User: The target is the lipoprotein SmpA/OmlA domain-containing protein from Aquitalea.

Target sequence: MKILLPALAGLLLSSLLQADPLPFEQFMHLHRDMSASELQQIAGKPDYVRKDPSGNGDTELYWLGDIDLPYTTVITLHQGQISQIQRSKRL

Starting nanobody, numbered sequentially: QVQLVESGGGLVQPGGSLRLSCAASGFTIGSAALYWVRQAPGKGPEWLSHMRRSTNTTKYTDSVKGRFTISRDNAKNTLYLQMNSLKPDDTAVYYCVAIIGGYEISEYWGQGTQVTVSS

Structure prediction before any mutation:
């Protein structure tokens, strides 16, 4: 008897794959001079990307907070490496 | 121009229900991170609910979980908050908030709608 439906499994996976704020444990692994590829392996995709906002080749990556984890993390990349890490309580 | 306009507030008895609406213009609501926030007299803002971009999954603070439901209608470009089992402690001004990506990340607030729960 097959009681596990694909639709149920899909709904559970969709909930678990919901983009979340950057957890503290993952945030603790970030440091200056980390490459963009290492950052993505640890943190996944950001909510927003601002490319070259000041004209100096920097990229700003945003992980927004939510109700359960009200911390927004902003990572600045310079020449493909983390140059600045900011985390603040929002929400 | 980006605008958020809340409506549907009013006076309601304890145990009653209201549905708040937040009509958005100047952006596509499905492309934003969306929140409901309330502020009671003499208190700081309380972030109640979150809906992430292009998804139906939602999160709620413990004080409203099970009573409030956030939803959106992309065809009407409108965010909703269904509020059930209202209590006097739910009395506040309710705001919708959108965080929108683009050249800059921008946070927009509506004007708020008053909800009063009183016998």
């Amino acid at each position: 008897m097959k009681i596990l439906l694909p639709a149920l499994a899909g709904l559970l996976l969709s909930s678990l794959l919901q983009a979340d704020p950057l957890p503290f444990e993952q945030f603790m692994h970030l440091h200056r001079d980390m490459s963009a590829s290492e950052l993505q392996q640890i943190a996944g995709k950001p909510d927003y990307v601002r490319k070259d906002p000041s004209g100096n080749g920097d990229t700003e990556l945003y992980w927004l907070g939510d109700i359960d984890l009200p911390y927004t993390t902003v990572i600045t990349l310079h020449q493909g490496q983390i140059s600045q890490i900011q985390r603040s309580k929002r929400l | 121009q980006v605008q958020l306009v809340e409506s549907g507030g009013g006076l309601v008895q304890p145990g009653g229900s209201l549905r708040l609406s937040c009509a958005a213009s100047g952006f596509t609501i499905g492309s934003a991170a969306l929140y409901w926030v309330r502020q009671a007299p003499g208190k700081g803002p309380e972030w109640l609910s979150h809906m992430r971009r292009s998804t139906n999954t939602t999160k709620y603070t413990d004080s409203v979980k099970g009573r409030f439901t956030i939803s959106r209608d992309n065809a009407k470009n409108t965010l909703y908050l269904q509020m059930n089992s209202l209590k006097p402690d739910d009395t506040a001004v309710y705001y919708c908030v959108a965080i929108i990506g683009g050249y800059e990340i921008s946070e927009y607030w509506g004007q708020g709608t008053q909800v009063t729960v009183s016998s």

Expert: All structures and binding effects described here are computed, not measured.

User: What does S54F+G101M do to the nanobody?

Expert: S54 in CDR2 and G101 in CDR3 have no assignable contacts, since the starting design has no reliable pose. The pair is predicted to be deleterious. The candidate also lacks a dependable placement, leaving the cause unclear.

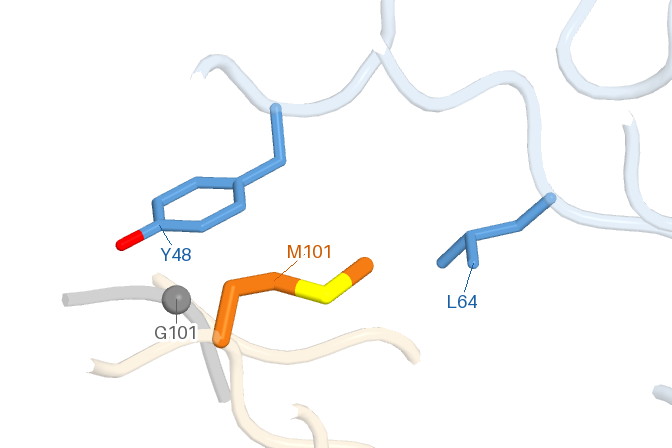
G101M near target Y48 and L64, with the old side chain gray, the new one orange and target residues blue. These views use one predicted model apiece and draw its polar contacts as dashes; the text counts only contacts that most of the models share.

User: And H50L+R52W?

Expert: Neither CDR2 residue has defined partners yet. This candidate is predicted to be deleterious, and its position is too uncertain to explain why.

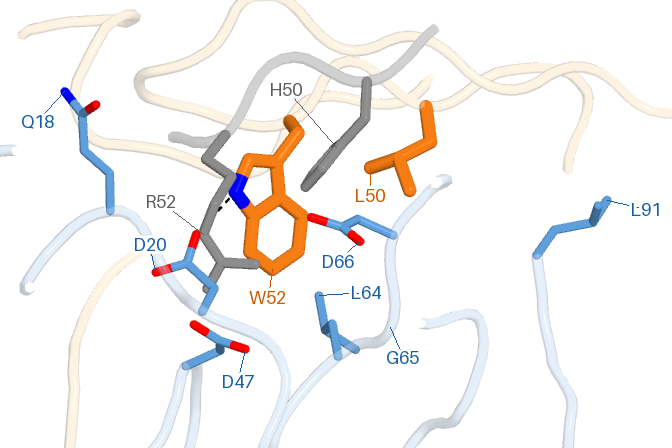
H50L+R52W with target D20, D47, L64 and D66.

User: How about T55K+I100Y+G102S?

Expert: T55 is in CDR2 and the others in CDR3, all without established contacts. Together they are predicted to be deleterious, again with no trustworthy interface to interpret.

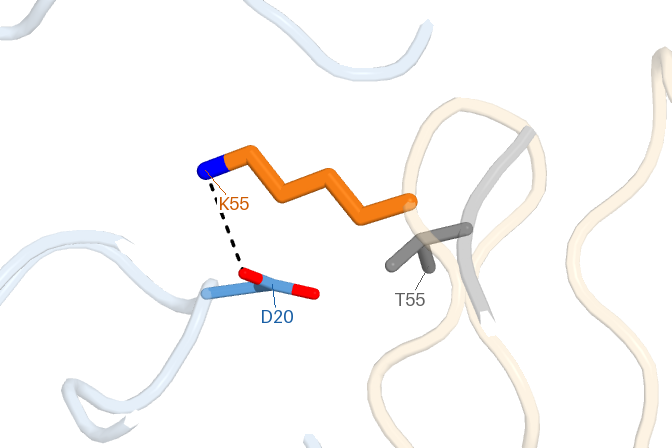
T55K near target D20, with the old binder laid onto the new pose.

User: What about R52P+K59A+I99L?

Expert: Partners are likewise unknown for R52 and K59 in CDR2 and I99 in CDR3. The predicted effect is deleterious. Docking stays unresolved, though losing two positive charges may matter.

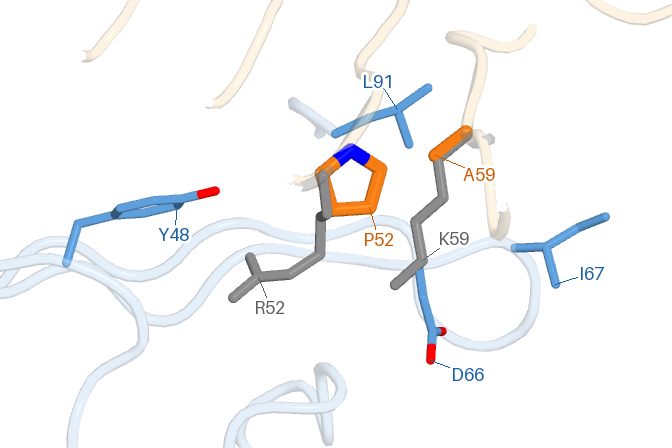
R52P+K59A near target Y48, D66 and I67, with the old binder laid onto the new pose.

User: And Y103D+I105V?

Expert: Both CDR3 residues start without defined contacts. The pair is predicted to be beneficial and becomes the template, the design that further substitutions build on. A credible pose appears: D103 hydrogen-bonds through its backbone to target R50, and V105 rests against target Y48, R50 and Y62. Valine may fit better, or aspartate may suit the nearby positive charge; their contributions cannot be separated.

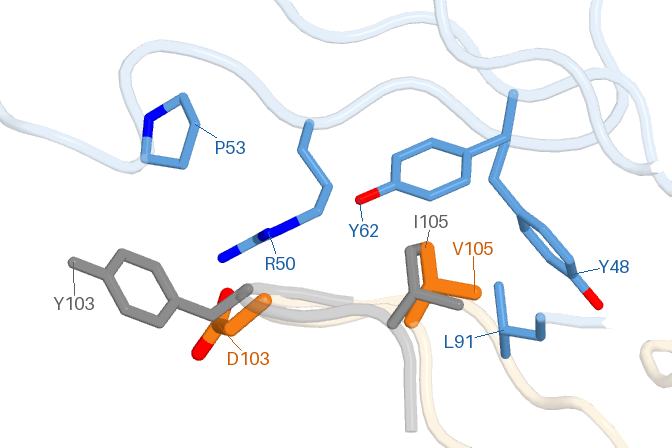
Y103D+I105V with target Y48, R50 and Y62.

User: What happens with Y35E+R52Y+E104L?

Expert: Y35 in CDR1 hydrogen-bonds to the backbone of target G65. R52 forms a salt bridge with target D47, bonds to the A19 and L64 backbones, and lies against A19 through P21. E104 grazes target R50. The candidate is predicted to be strongly deleterious. No reliable pose survives, plausibly because it removes a positive charge and adds a negative one beside an acidic surface.

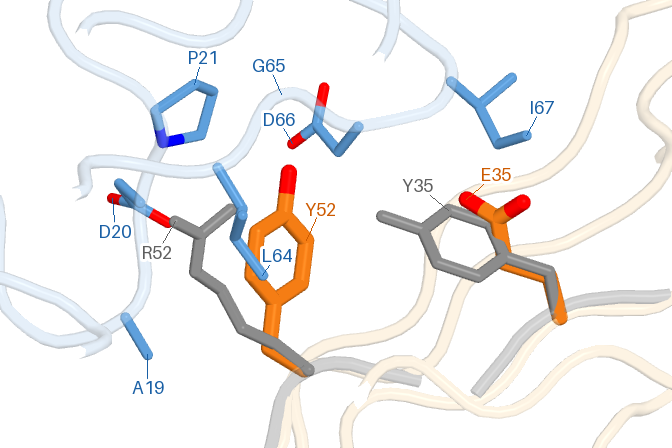
Y35E+R52Y near target D20, G65 and D66, with the variant laid onto the earlier pose.

User: And I99W+I100Y?

Expert: I99 contacts target L64 and makes a backbone hydrogen bond to target Y48, which I100 only brushes. These substitutions are predicted to be deleterious. The placement becomes uncertain, perhaps because the rings crowd this stretch of CDR3.

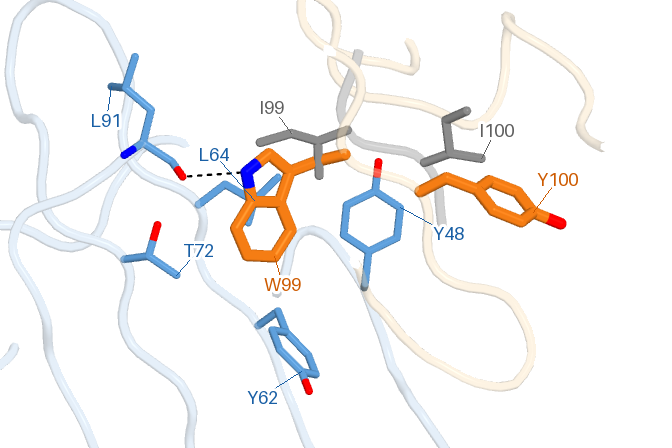
I99W+I100Y with target Y48, Y62 and L64.

User: How does H50D+K59F fare?

Expert: Binder H50 sits against target D66 and I67, while K59 forms salt bridges with target D66 and D68. A strongly deleterious effect is predicted, with no dependable pose. Phenylalanine cannot pair with those acids, and the new aspartate probably repels them.

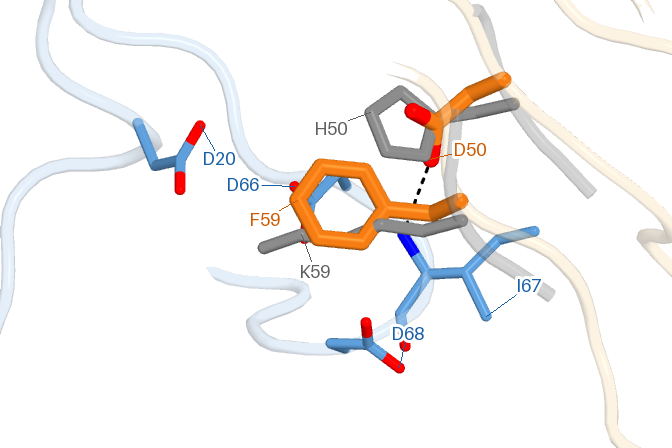
H50D+K59F with target D66, I67 and D68.

User: What about R52L+R53L+V105M?

Expert: R52 pairs with target D47, R53 bonds to that residue's backbone and leans on target Y48, and V105 meets target Y48, R50 and Y62. The combination is predicted to be strongly deleterious. The interface is no longer defined; leucines cannot supply the arginines' polar bonds, and methionine may fit poorly.

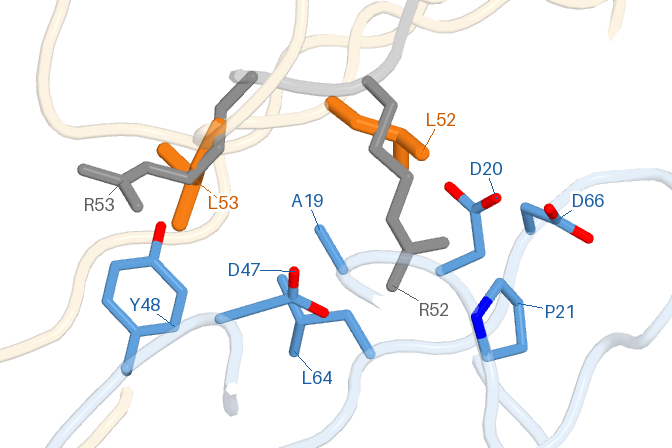
R52L+R53L with target D20, D47 and Y48.

User: And S54F+N56D+G101L?

Expert: S54 and N56 in CDR2 make no lasting contact, and G101 skims target Y48. This set is predicted to be beneficial and becomes the template. L101 nestles against target Y48 and L64, a plausible hydrophobic gain, while F54 and D56 find no steady partner. Binder Y35 gains target I67, and G102 replaces I99 in backbone bonding to target Y48. R52 loses its bridge to target D47, and R53 its packing on target Y48.

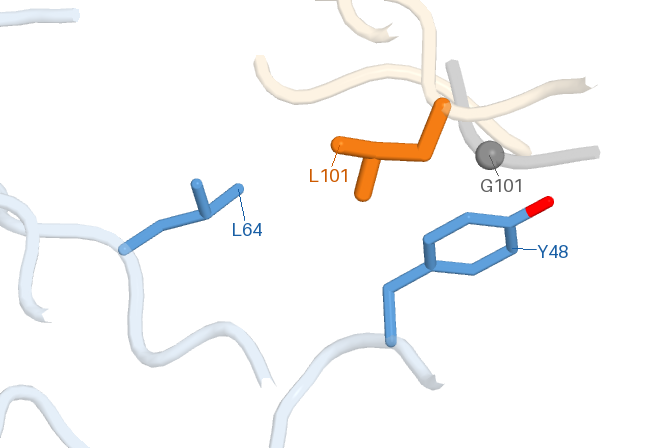
G101L with target Y48 and L64.

User: What does R52Y+R53V+S106F do?

Expert: R52 now pairs with target D20 and bonds to the Q18 and A19 backbones. R53 bonds to target D47's backbone, and S106 in CDR3 grazes target L91. The prediction is strongly deleterious. The candidate has no settled pose, again suggesting that the arginines help anchor it.

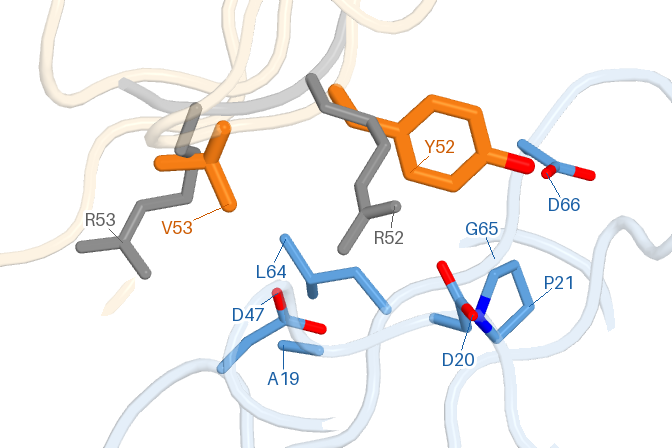
R52Y+R53V near target A19, D20 and D47, with the variant laid onto the earlier pose.

User: And R52Y+D103P+V105I?

Expert: R52 holds target Q18 through D20, D103's backbone bonds to target R50, and V105 touches target Y48, R50, Y62 and L91. This too is predicted to be strongly deleterious, leaving the docking uncertain. Tyrosine forfeits the salt bridge, proline lacks a backbone NH, and isoleucine adds bulk; any could contribute.

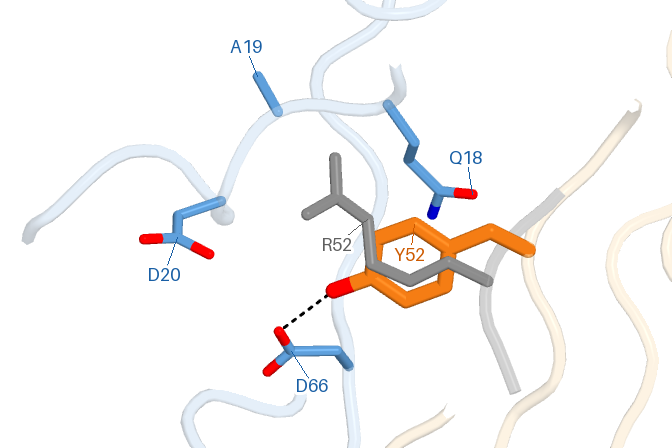
R52Y with target Q18, A19, D20 and D66.

User: How about G102P+D103N+V105G?

Expert: The backbones of G102 and D103 bond to target Y48 and R50 respectively, beside V105's packing site. The trio is predicted to be strongly deleterious. No convincing pose remains, possibly because proline distorts CDR3 while glycine leaves that site empty.

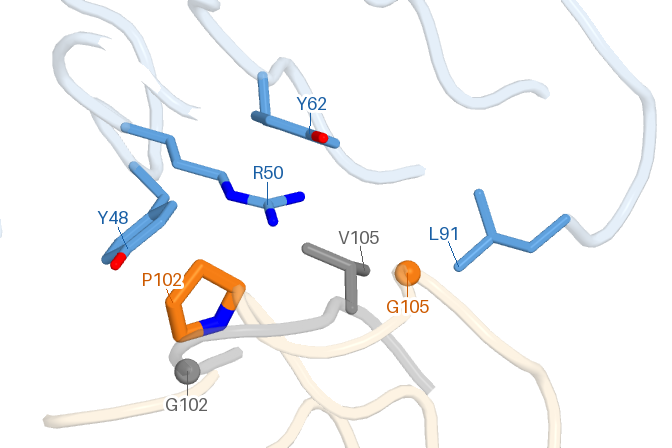
G102P+V105G with target Y48, R50, Y62 and L91.

User: And G30Y+I100V?

Expert: Neither G30 in CDR1 nor I100 touches the target consistently. The pair is predicted to be beneficial and joins the template. The new residues make no steady contacts either, so contacts do not explain the gain.

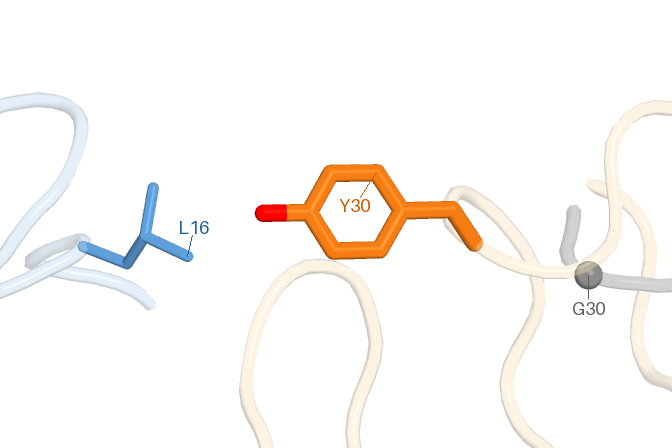
G30Y with target L16.

User: What about Y35M+R52K+L101E?

Expert: Y35 bonds to target G65's backbone and touches I67. R52 lies against target Q18 and A19, bonding to the latter's backbone, and L101 rests on target Y48. The predicted effect is strongly deleterious. K52 pairs with target D20 and E101 still meets target Y48, but M35 has no stable partner. R53 and I99 gain contact with target Y48, while G102 loses its bond there and K59 leaves target I67. Positive charge at 52 appears insufficient to offset the lost hydrogen bonds or the more polar 101.

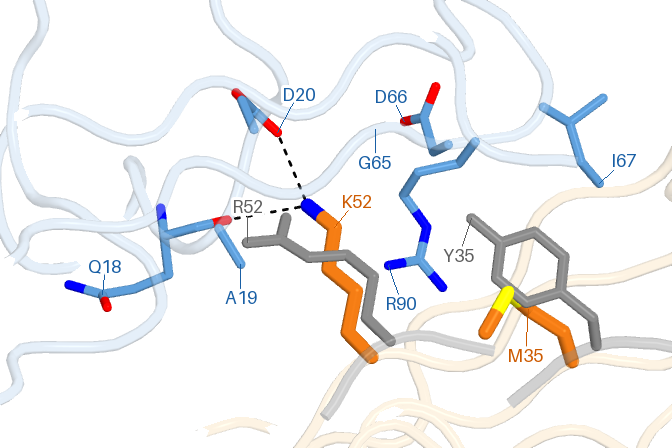
Y35M+R52K with target A19, D20, G65 and I67.

User: And T57I+L101M+G102L?

Expert: T57 in CDR2 has no regular partner, L101 contacts target Y48, and G102's backbone bonds to that same tyrosine. The set is predicted to be beneficial and becomes the template. M101 stretches along target Y48, V49 and R50, while I57 and L102 make no steady contact. R52 trades its bond to target A19 for a salt bridge with D66, and R53 gains packing on target D47 and a hydrogen bond to Y48. Methionine's flexible reach may help, though the deleterious S54F+G101M suggests it depends on context.

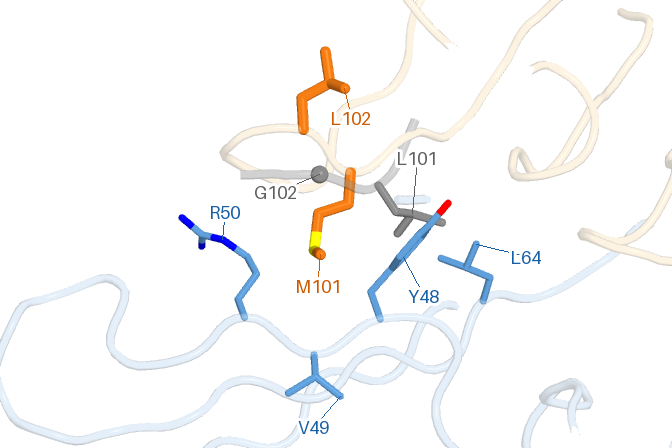
L101M+G102L with target Y48, V49, R50 and L64.

User: What does R53P+V100G+M101G do?

Expert: R53 grips target D47 and Y48 through packing, hydrogen bonds and a salt bridge. V100 brushes target Y48, and M101 spans target Y48 through R50. The candidate is predicted to be deleterious. P53 keeps only packing on target Y48, G100 still grazes it, and G101 and S31 bond to it through their backbones. R52 switches from target D66 to D47 and packs against D20, while Y35 loses target D66 and T55 loses target Q18. The new contacts probably cannot replace two long side chains.

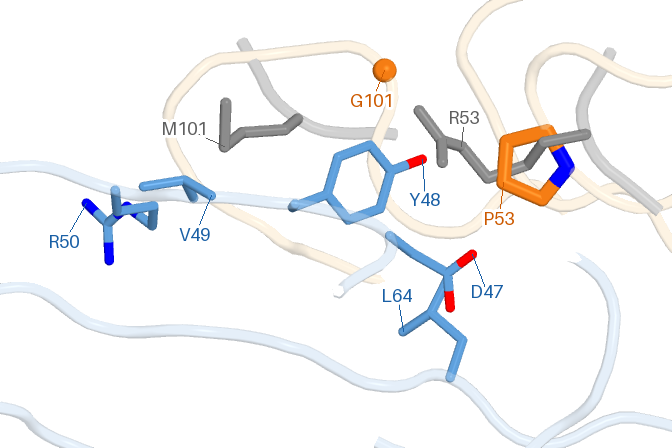
R53P+M101G with target D47, Y48, V49 and R50.

User: Which design is best overall?

Expert: The template formed with T57I+L101M+G102L, which has a confidently modelled interface and is predicted to be far better than the start.

Final sequence: QVQLVESGGGLVQPGGSLRLSCAASGFTIYSAALYWVRQAPGKGPEWLSHMRRFTDITKYTDSVKGRFTISRDNAKNTLYLQMNSLKPDDTAVYYCVAIVMLDEVSEYWGQGTQVTVSS

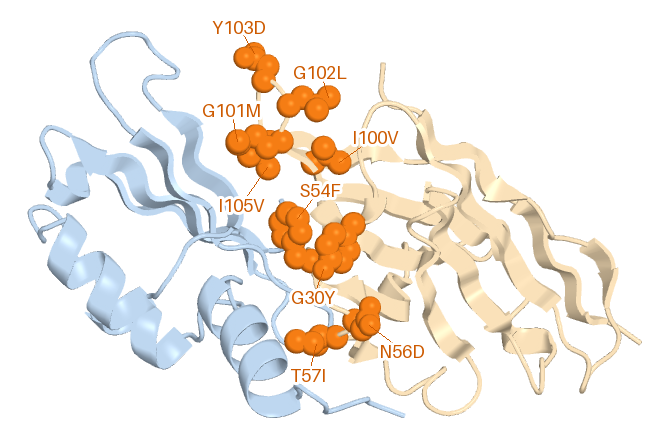
The final complex, with the target pale blue, the binder pale orange and side chains that differ from the start as orange spheres.

User: What does this target want from a binder?

Expert: The predictions favor positive side chains in CDR2 facing the target's acids: R52 with D20 and D66, R53 with D47, and K59 with D66 and D68. Binder Y35 and H50 cover target D66 and I67, with the tyrosine also bonding to target G65's backbone.

In CDR3, they favor moderately sized hydrophobic residues: I99 against target L64 and L91, M101 along target Y48 through R50, and V105 against target Y48, Y62 and L91. The backbones of I99 and D103 add hydrogen bonds to that target strand.

Every substitution was made alongside others, so individual effects remain inferences. With that caveat, the predictions argue against replacing R52, R53 or K59, putting acids at binder positions 35 or 50, placing large aromatics at 99 and 100, introducing proline at 102 or 103, or moving away from valine at 105.